# Fitting a minibinder to the loops of a macro domain

A tyrosine sits on a surface loop of the macro domain-containing protein mll7730 from Mesorhizobium japonicum, offering both an aromatic ring and a hydroxyl group. Other loops at the site supply leucines, valines, glycines and a few polar side chains.

Target sequence: MSKALDRIRIHTGDITKLDVDAIVNAANTLLLGGGGVDGAIHRAAGRELEVECRMLNGCKVGDAKITKGYKLPARHIIHTVGPVWQGGGKGEAELLASCYRSSLELAAANDCRSVAFPAISTGVYRYPKDEATGIAVGTVSMVIEEKAMPETVIFCCFDEQTAQLYLRAVAALRKG

Starting 64-residue minibinder: MKVRLNGNVLRVRLDDGTVAYAKIGPDGSIEELVVFDADKEQVLDPAEMERLRRVVRAVLRRLQ

Modelled complex:
């Protein structure tokens, strides 16, 4: 566990600027560019991303699909669809964890040594931030403990308040 | 109202700037519906989603 946690970095900044092998996109089920981080990624990658996304024929909640990075510094984009929060009784925790597992499986299959995640489902999908952060850190740490790749996972946060949630979640796992 | 069908995805743009994208199954059913408001934010309100589902169904009837 602590070796896996050493592969996790928390970064405050713009995910579209990161020079990593893959960035993860918080997408919708049709993989159509929306608002938030999804919109930012589509704008930065350029219009060719839209064409590739249409050819993927959507993506189920809890799943992920991979595209080229196009005009991004990142070489790939991994599009994953988080659950819309409906109170916690509809399998949302399992679906959110599946986003992280599916994304990391694709990263490993495509030789991505570094992967950056945004917050998933905590924007307009309204997943409670504390719970989502715990799932993100817990799931990623468990997956990478079993896998040598990716070598580095970055949680890319828009603000310092969100970054502090991730830092606390990592600290909690180091104690336990 | 502007309408475009690309493959199995129907795009319906309303005069208020709302855009609905519907993935249409082989049986003509709506398999997925994603809706954006004029500010390009995803619409998640169930009543609004059901209203847009009805709009998409009406458009589909006119296309045949």
């Amino acid at each position: 566990m602590s070796k896996a946690l050493d592969r996790i970095r928390i970064h405050t900044g713009d995910i579209t600027k990161l020079d990593v092998d893959a960035i993860v996109n918080a997408a919708n089920t049709l993989l159509l560019g929306g608002g938030g981080v999804d919109g930012a990624i589509h704008r930065a990658a350029g219009r060719e991303l839209e064409v590739e996304c249409r050819m993927l024929n959507g993506c189920k909640v809890g799943d992920a699909k991979i595209t080229k990075g196009y005009k991004l510094p990142a070489r790939h984009i991994i599009h994953t669809v988080g659950p819309v929060w409906q109170g916690g009784g509809k399998g949302e925790a399992e679906l959110l964890a599946s986003c992280y597992r599916s994304s990391l499986e694709l990263a490993a299959a495509n030789d991505c040594r570094s992967v950056a995640f945004p917050a998933i489902s905590t924007g307009v999908y309204r997943y409670p931030k504390d719970e989502a952060t715990g799932i993100a850190v817990g799931t990623v740490s468990m997956v990478i403990e079993e896998k040598a790749m990716p070598e580095t996972v970055i949680f890319c946060c828009f603000d310092e308040q969100t970054a502090q949630l991730y830092l606390r979640a990592v600290a909690a796992l180091r104690k336990g | 109202m502007k309408v475009r069908l690309n493959g199995n995805v129907l795009r319906v743009r309303l005069d208020d700037g709302t855009v609905a994208y519907a993935k249409i199954g082989p049986d003509g059913s709506i398999e997925e519906l994603v809706v954006f408001d004029a500010d390009k934010e995803q619409v998640l309100d169930p009543a609004e989603m059901e209203r847009l589902r009805r709009v998409v169904r009406a458009v589909l009837r006119r296309l045949q």

Every structure here is a prediction, and each change in binding is a computer model's assessment of that structure, not a measurement.

At the start, the binder's loop residues Gln42 and Leu44 meet that tyrosine, Tyr125. Its third strand (Tyr21, Lys23) and fourth strand (Glu32, Val34, Phe36) lie against the target loop running from Asn28 to Gly34. Each candidate is compared with the parent sequence, meaning the best design so far.

## 1. Two lysines

What happens when K23V+K40T removes positive charges from the binder's third strand and a loop?

The candidate underperforms badly in silico. In the parent sequence, Lys23 rests against the target's Leu30 and hydrogen bonds to the backbone of its Asn57, while Lys40 only grazes the target's Gly35. No reliable bound arrangement emerges after the change. Valine's side chain cannot donate that hydrogen bond, a plausible cause, although K40T may contribute.

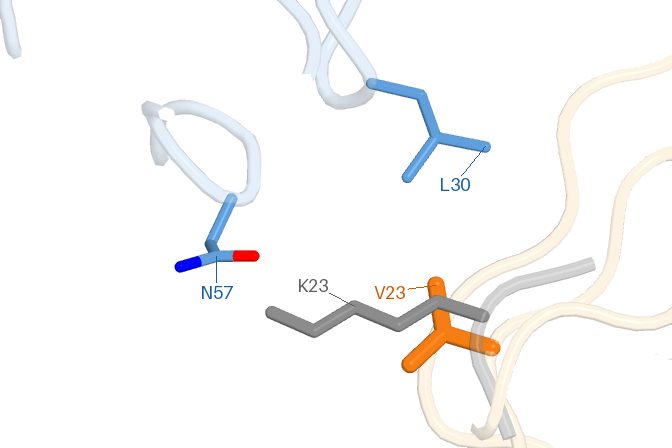
K23V beside target Leu30 and Asn57, with the old side chain in gray, the new one in orange and target residues in blue. In every panel, a dashed line is a polar contact in that particular model; only those that persist from model to model count as bonds in the text.

## 2. Moving the aromatic bulk

Can the binder gain a ring system on one strand and give one up on the next, with K23W+F36S?

This is computed to be strongly unfavorable, and the binder's placement becomes uncertain. Tryptophan lacks the flexible reach of Lys23, and serine is too small to cover the target's Leu32 and Gly34 as Phe36 does. Either substitution could be responsible.

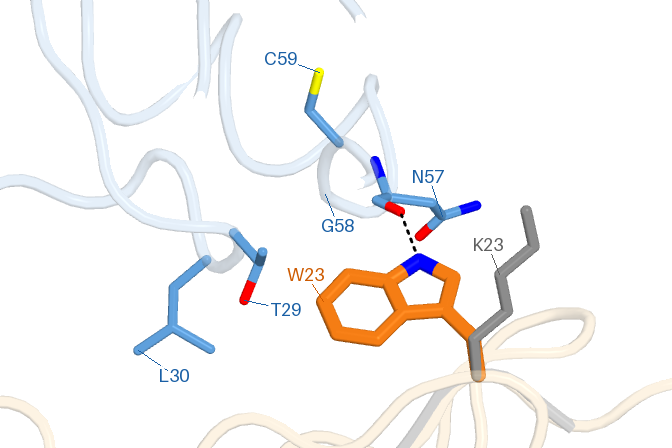
K23W near target Thr29, Leu30 and Asn57, with the old binder laid onto the new pose.

## 3. A hydroxyl and a helix charge

How does the binder respond to Y21F+E50A?

The result is computed to be roughly neutral, and the parent sequence stays. Phe21 leans on the target's Leu32 just as tyrosine does, suggesting that the ring makes this contact without help from the hydroxyl. Binder position 50, on the helix, has no lasting contact with the target as either residue.

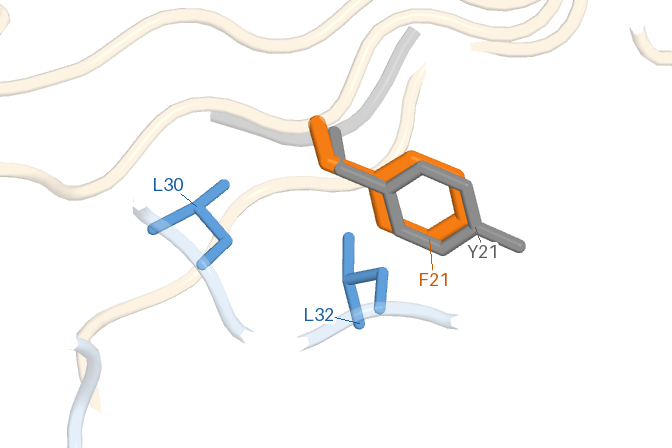
Y21F with target Leu30 and Leu32.

## 4. An amide for a ring

What if F36N puts a small polar group on the fourth strand?

It performs about the same in silico and is not kept. Asn36 gives up packing against the target's Leu32 and Gly34 but hydrogen bonds to the backbone of Gly33, which has no side chain to obstruct it. Elsewhere, binder Val9 meets target Leu32, binder Asn6 meets target Arg54, and binder Arg4 approaches the like-charged target Arg47. These gains and losses may cancel.

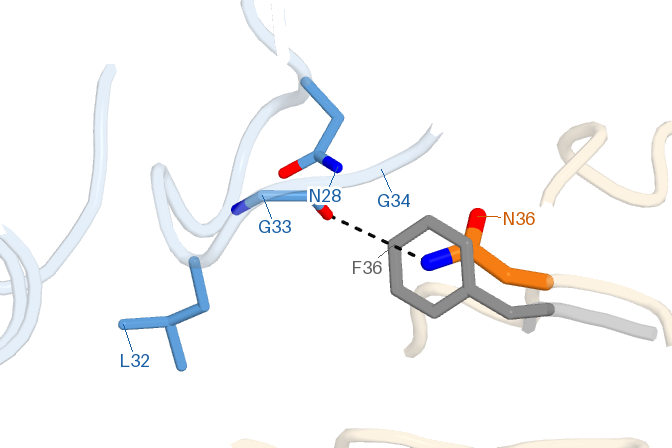
F36N with target Asn28, Leu32, Gly33 and Gly34.

## 5. One shorter, one longer

How does the fourth strand take E32N+V34L?

In silico, it underperforms by a wide margin. Asn32 keeps the glutamate's hydrogen bond to target Thr29 but loses its packing against target Leu30. Leu34 touches the target's Asn28 and Leu30, as valine does, while binder Lys23 loses its bond to target Asn57. The reshaped strand may sit less well around Leu30, though neither substitution can be singled out.

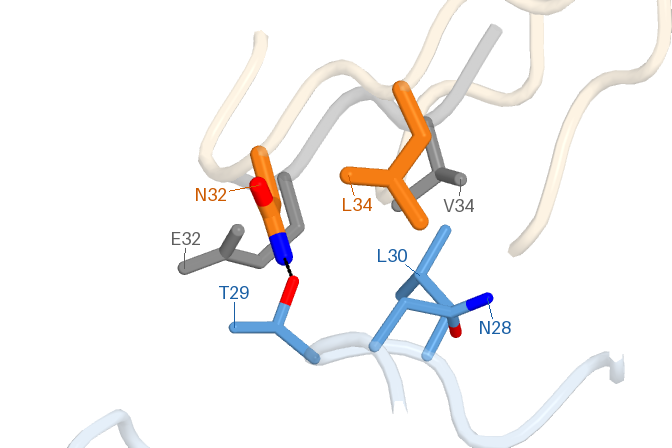
E32N+V34L with target Asn28, Thr29 and Leu30.

## 6. A branched side chain in the loop

Does a nonpolar residue suit the binder's loop, as in Q42V?

The substitution is computed to be unfavorable. Gln42 both hydrogen bonds to target Tyr125 and lies against it, whereas Val42 contacts target Val124 instead. Binder Val34 also picks up target Leu32, but these nonpolar contacts apparently do not repay the loss at the tyrosine.

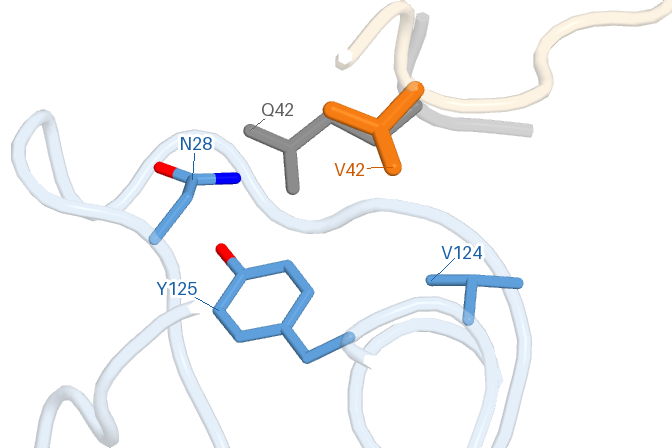
Q42V with target Asn28, Val124 and Tyr125.

## 7. Two hydroxyls on a strand

What comes of E32Y+F36T?

The pair heavily underperforms the parent sequence in silico. It replaces Glu32, which engages target Thr29 and Leu30, and Phe36, which covers target Leu32 and Gly34. Tyrosine may be too bulky at position 32, but without a dependable model of the complex, the contacts cannot settle this.

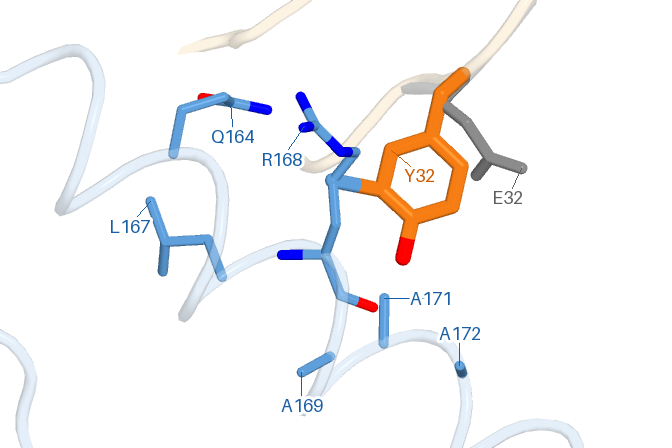
E32Y near target Gln164, Leu167 and Arg168, with the old binder laid onto the new pose.

## 8. Related side chains

Are V34T+F36W, each resembling the residue it replaces, acceptable on the fourth strand?

Together they are computed to be highly unfavorable, with no trustworthy docking position. Threonine puts a hydroxyl where valine meets target Asn28 and Leu30, and tryptophan needs more room than phenylalanine beside target Leu32 and Gly34. Burying a polar group, crowding the loop, or both could explain the loss.

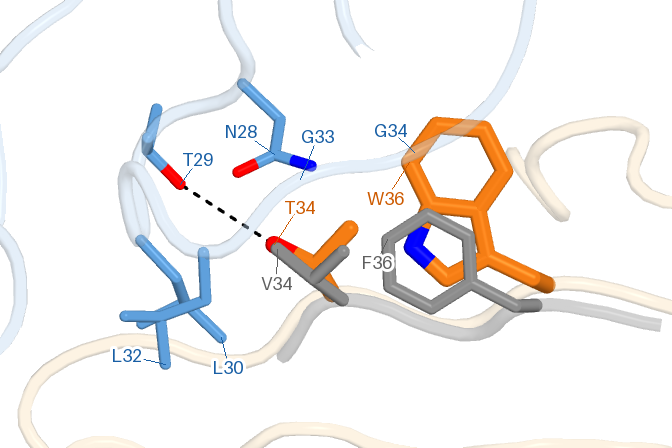
V34T+F36W with target Asn28, Leu30, Leu32 and Gly34.

## 9. Two tryptophans

What does extra aromatic surface do, through Y21W+L44W?

This candidate underperforms severely in silico, and where it would sit is unclear. Tyr21 normally meets target Leu32, while Leu44 nestles against target Val84, Val124 and Tyr125. At least one of these spots may lack room for tryptophan.

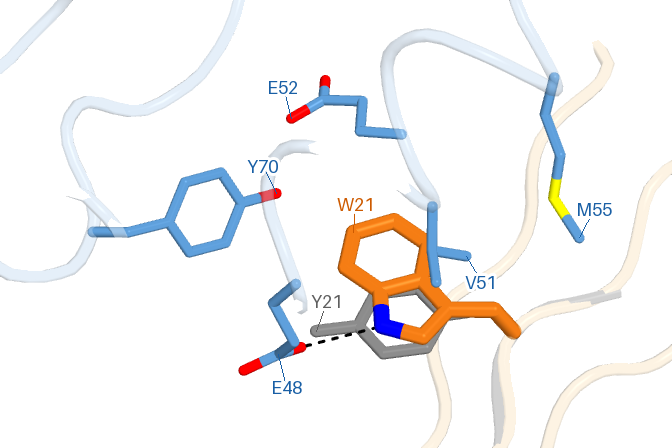
Y21W near target Glu48, Val51, Met55 and Tyr70, with the old binder laid onto the new pose.

## 10. Charge and size in the loop

How does Q42E+L44V fare opposite the target's tyrosine?

It outperforms the starting design in silico and becomes the parent sequence. Glu42 keeps both the hydrogen bond and the packing with target Tyr125. Val44 still touches target Val84 and Tyr125 but no longer reaches Val124. A carboxylate may accept the hydrogen bond more strongly, or the smaller valine may let the loop settle; the credit cannot be divided.

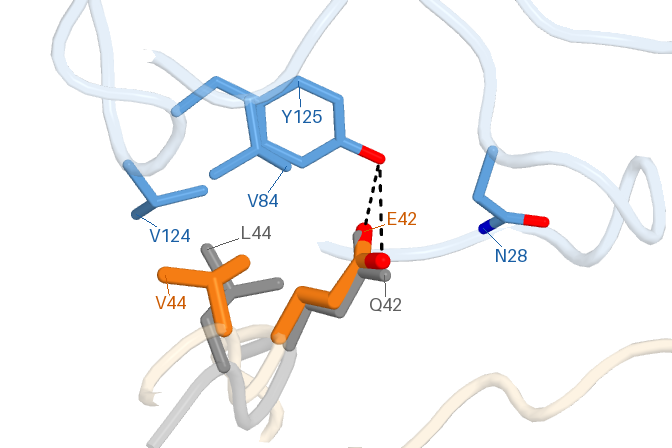
Q42E+L44V with target Asn28, Val84, Val124 and Tyr125.

## 11. An alanine in the helix

Does V56A, on the binder's helix, make any difference?

It is computed to be slightly favorable and is carried forward. Neither residue stays in touch with the target, so contacts do not explain the gain. Alanine's greater preference for helices is one possibility.

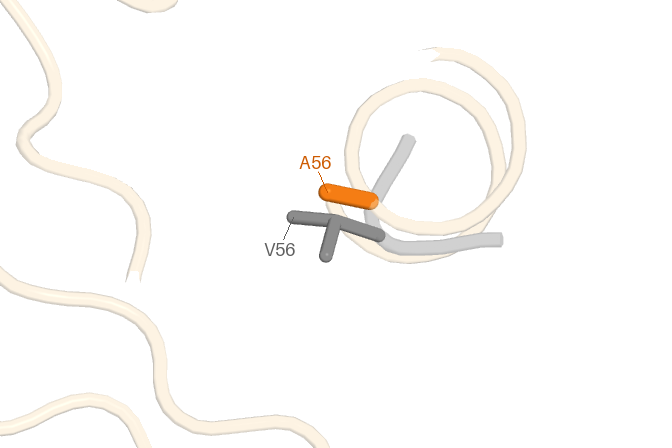
V56A, with no target residue close enough to be drawn.

## 12. A flexible chain for a ring

What about F36M on the fourth strand?

The candidate roughly matches the parent sequence in silico, so Phe36 stays. Met36 only brushes the target's Asn28, Leu32, Gly33 and Gly34. Meanwhile, binder Asn8 hydrogen bonds to target Asn57, binder Glu32 forms a salt bridge with target Lys60, and binder Val34 reaches target Leu32. These may offset the loss of the ring's closer packing.

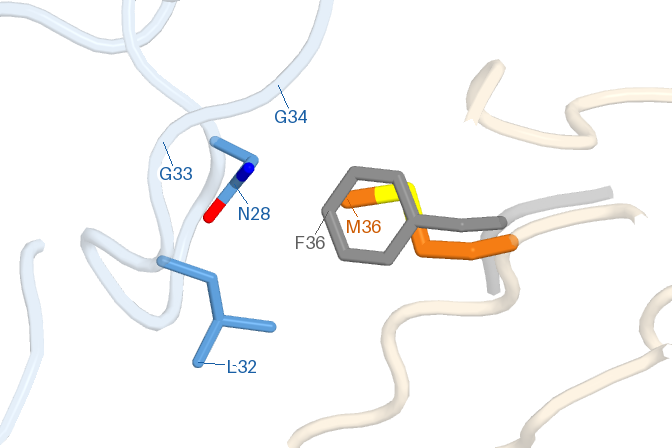
F36M with target Asn28, Leu32, Gly33 and Gly34.

## 13. Trading polarity

What follows when V34Q+E42M makes a strand position polar and a loop position nonpolar?

The exchange is computed to be very unfavorable, leaving no convincing complex. Glutamine brings a longer, polar chain to the spot beside target Leu30, and methionine is a poor stand-in for the group that hydrogen bonds to target Tyr125. Either mismatch could account for the result.

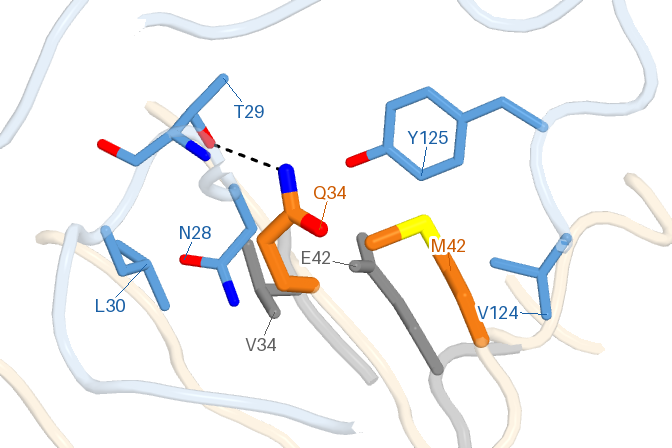
V34Q+E42M with target Asn28, Leu30, Val124 and Tyr125.

## 14. Two acidic positions

What is the effect of E32A+D45E, which removes an acid from a strand and lengthens one in a loop?

The pair outperforms the parent sequence in silico and is kept. Ala32 gives up the hydrogen bond and packing with target Thr29 but still meets Leu30. Binder Val34 gains target Leu32, while binder Phe36 loses target Gly34. Position 45 has no persistent target contact before or after. Closer seating around the target's leucines is a reasonable guess, although D45E may also contribute.

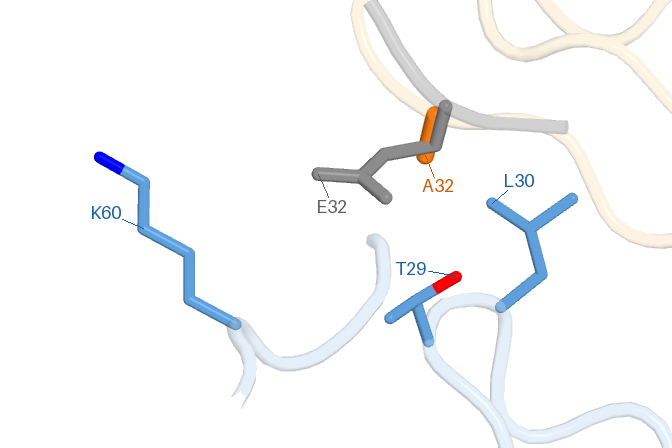
E32A with target Thr29, Leu30 and Lys60.

## What this target wants

The best design overall carries E32A+Q42E+L44V+D45E+V56A. It far outperforms the start in silico, and its interface is predicted with confidence.

Final sequence: MKVRLNGNVLRVRLDDGTVAYAKIGPDGSIEALVVFDADKEEVVEPAEMERLRRVARAVLRRLQ

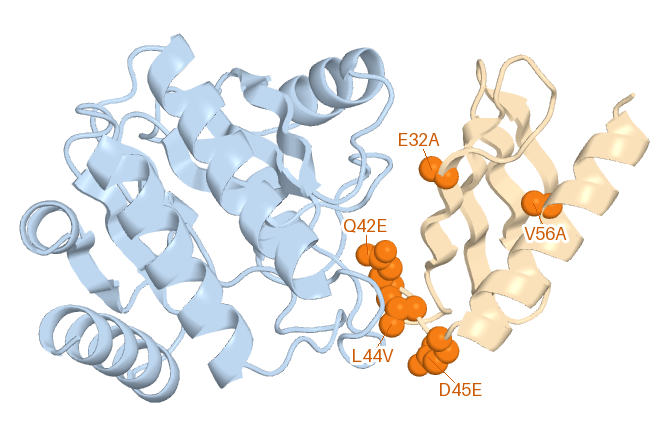
The final complex, with the target in pale blue, the binder in pale orange and side chains that differ from the start as orange spheres.

The predictions favor compact, nonpolar cover for the target's Leu30 and Leu32: alanine at binder position 32, valine at 34, and tyrosine or phenylalanine at 21. They also favor Lys23, which lies along target Leu30 and joins binder Asn8 in hydrogen bonding to target Asn57. The hydrogen bond to target Thr29 appears dispensable.

At the target's Tyr125, the predictions favor a hydrogen bond acceptor at binder position 42, with glutamate there and valine at 44 the best pairing tried. Binder position 36 is more forgiving, accepting phenylalanine, asparagine or methionine about equally.

The models disfavor a nonpolar residue at 42. They also suggest avoiding tryptophan at the interface, a bulky ring at 32, and longer or polar side chains at 34, though these warnings all come from paired substitutions.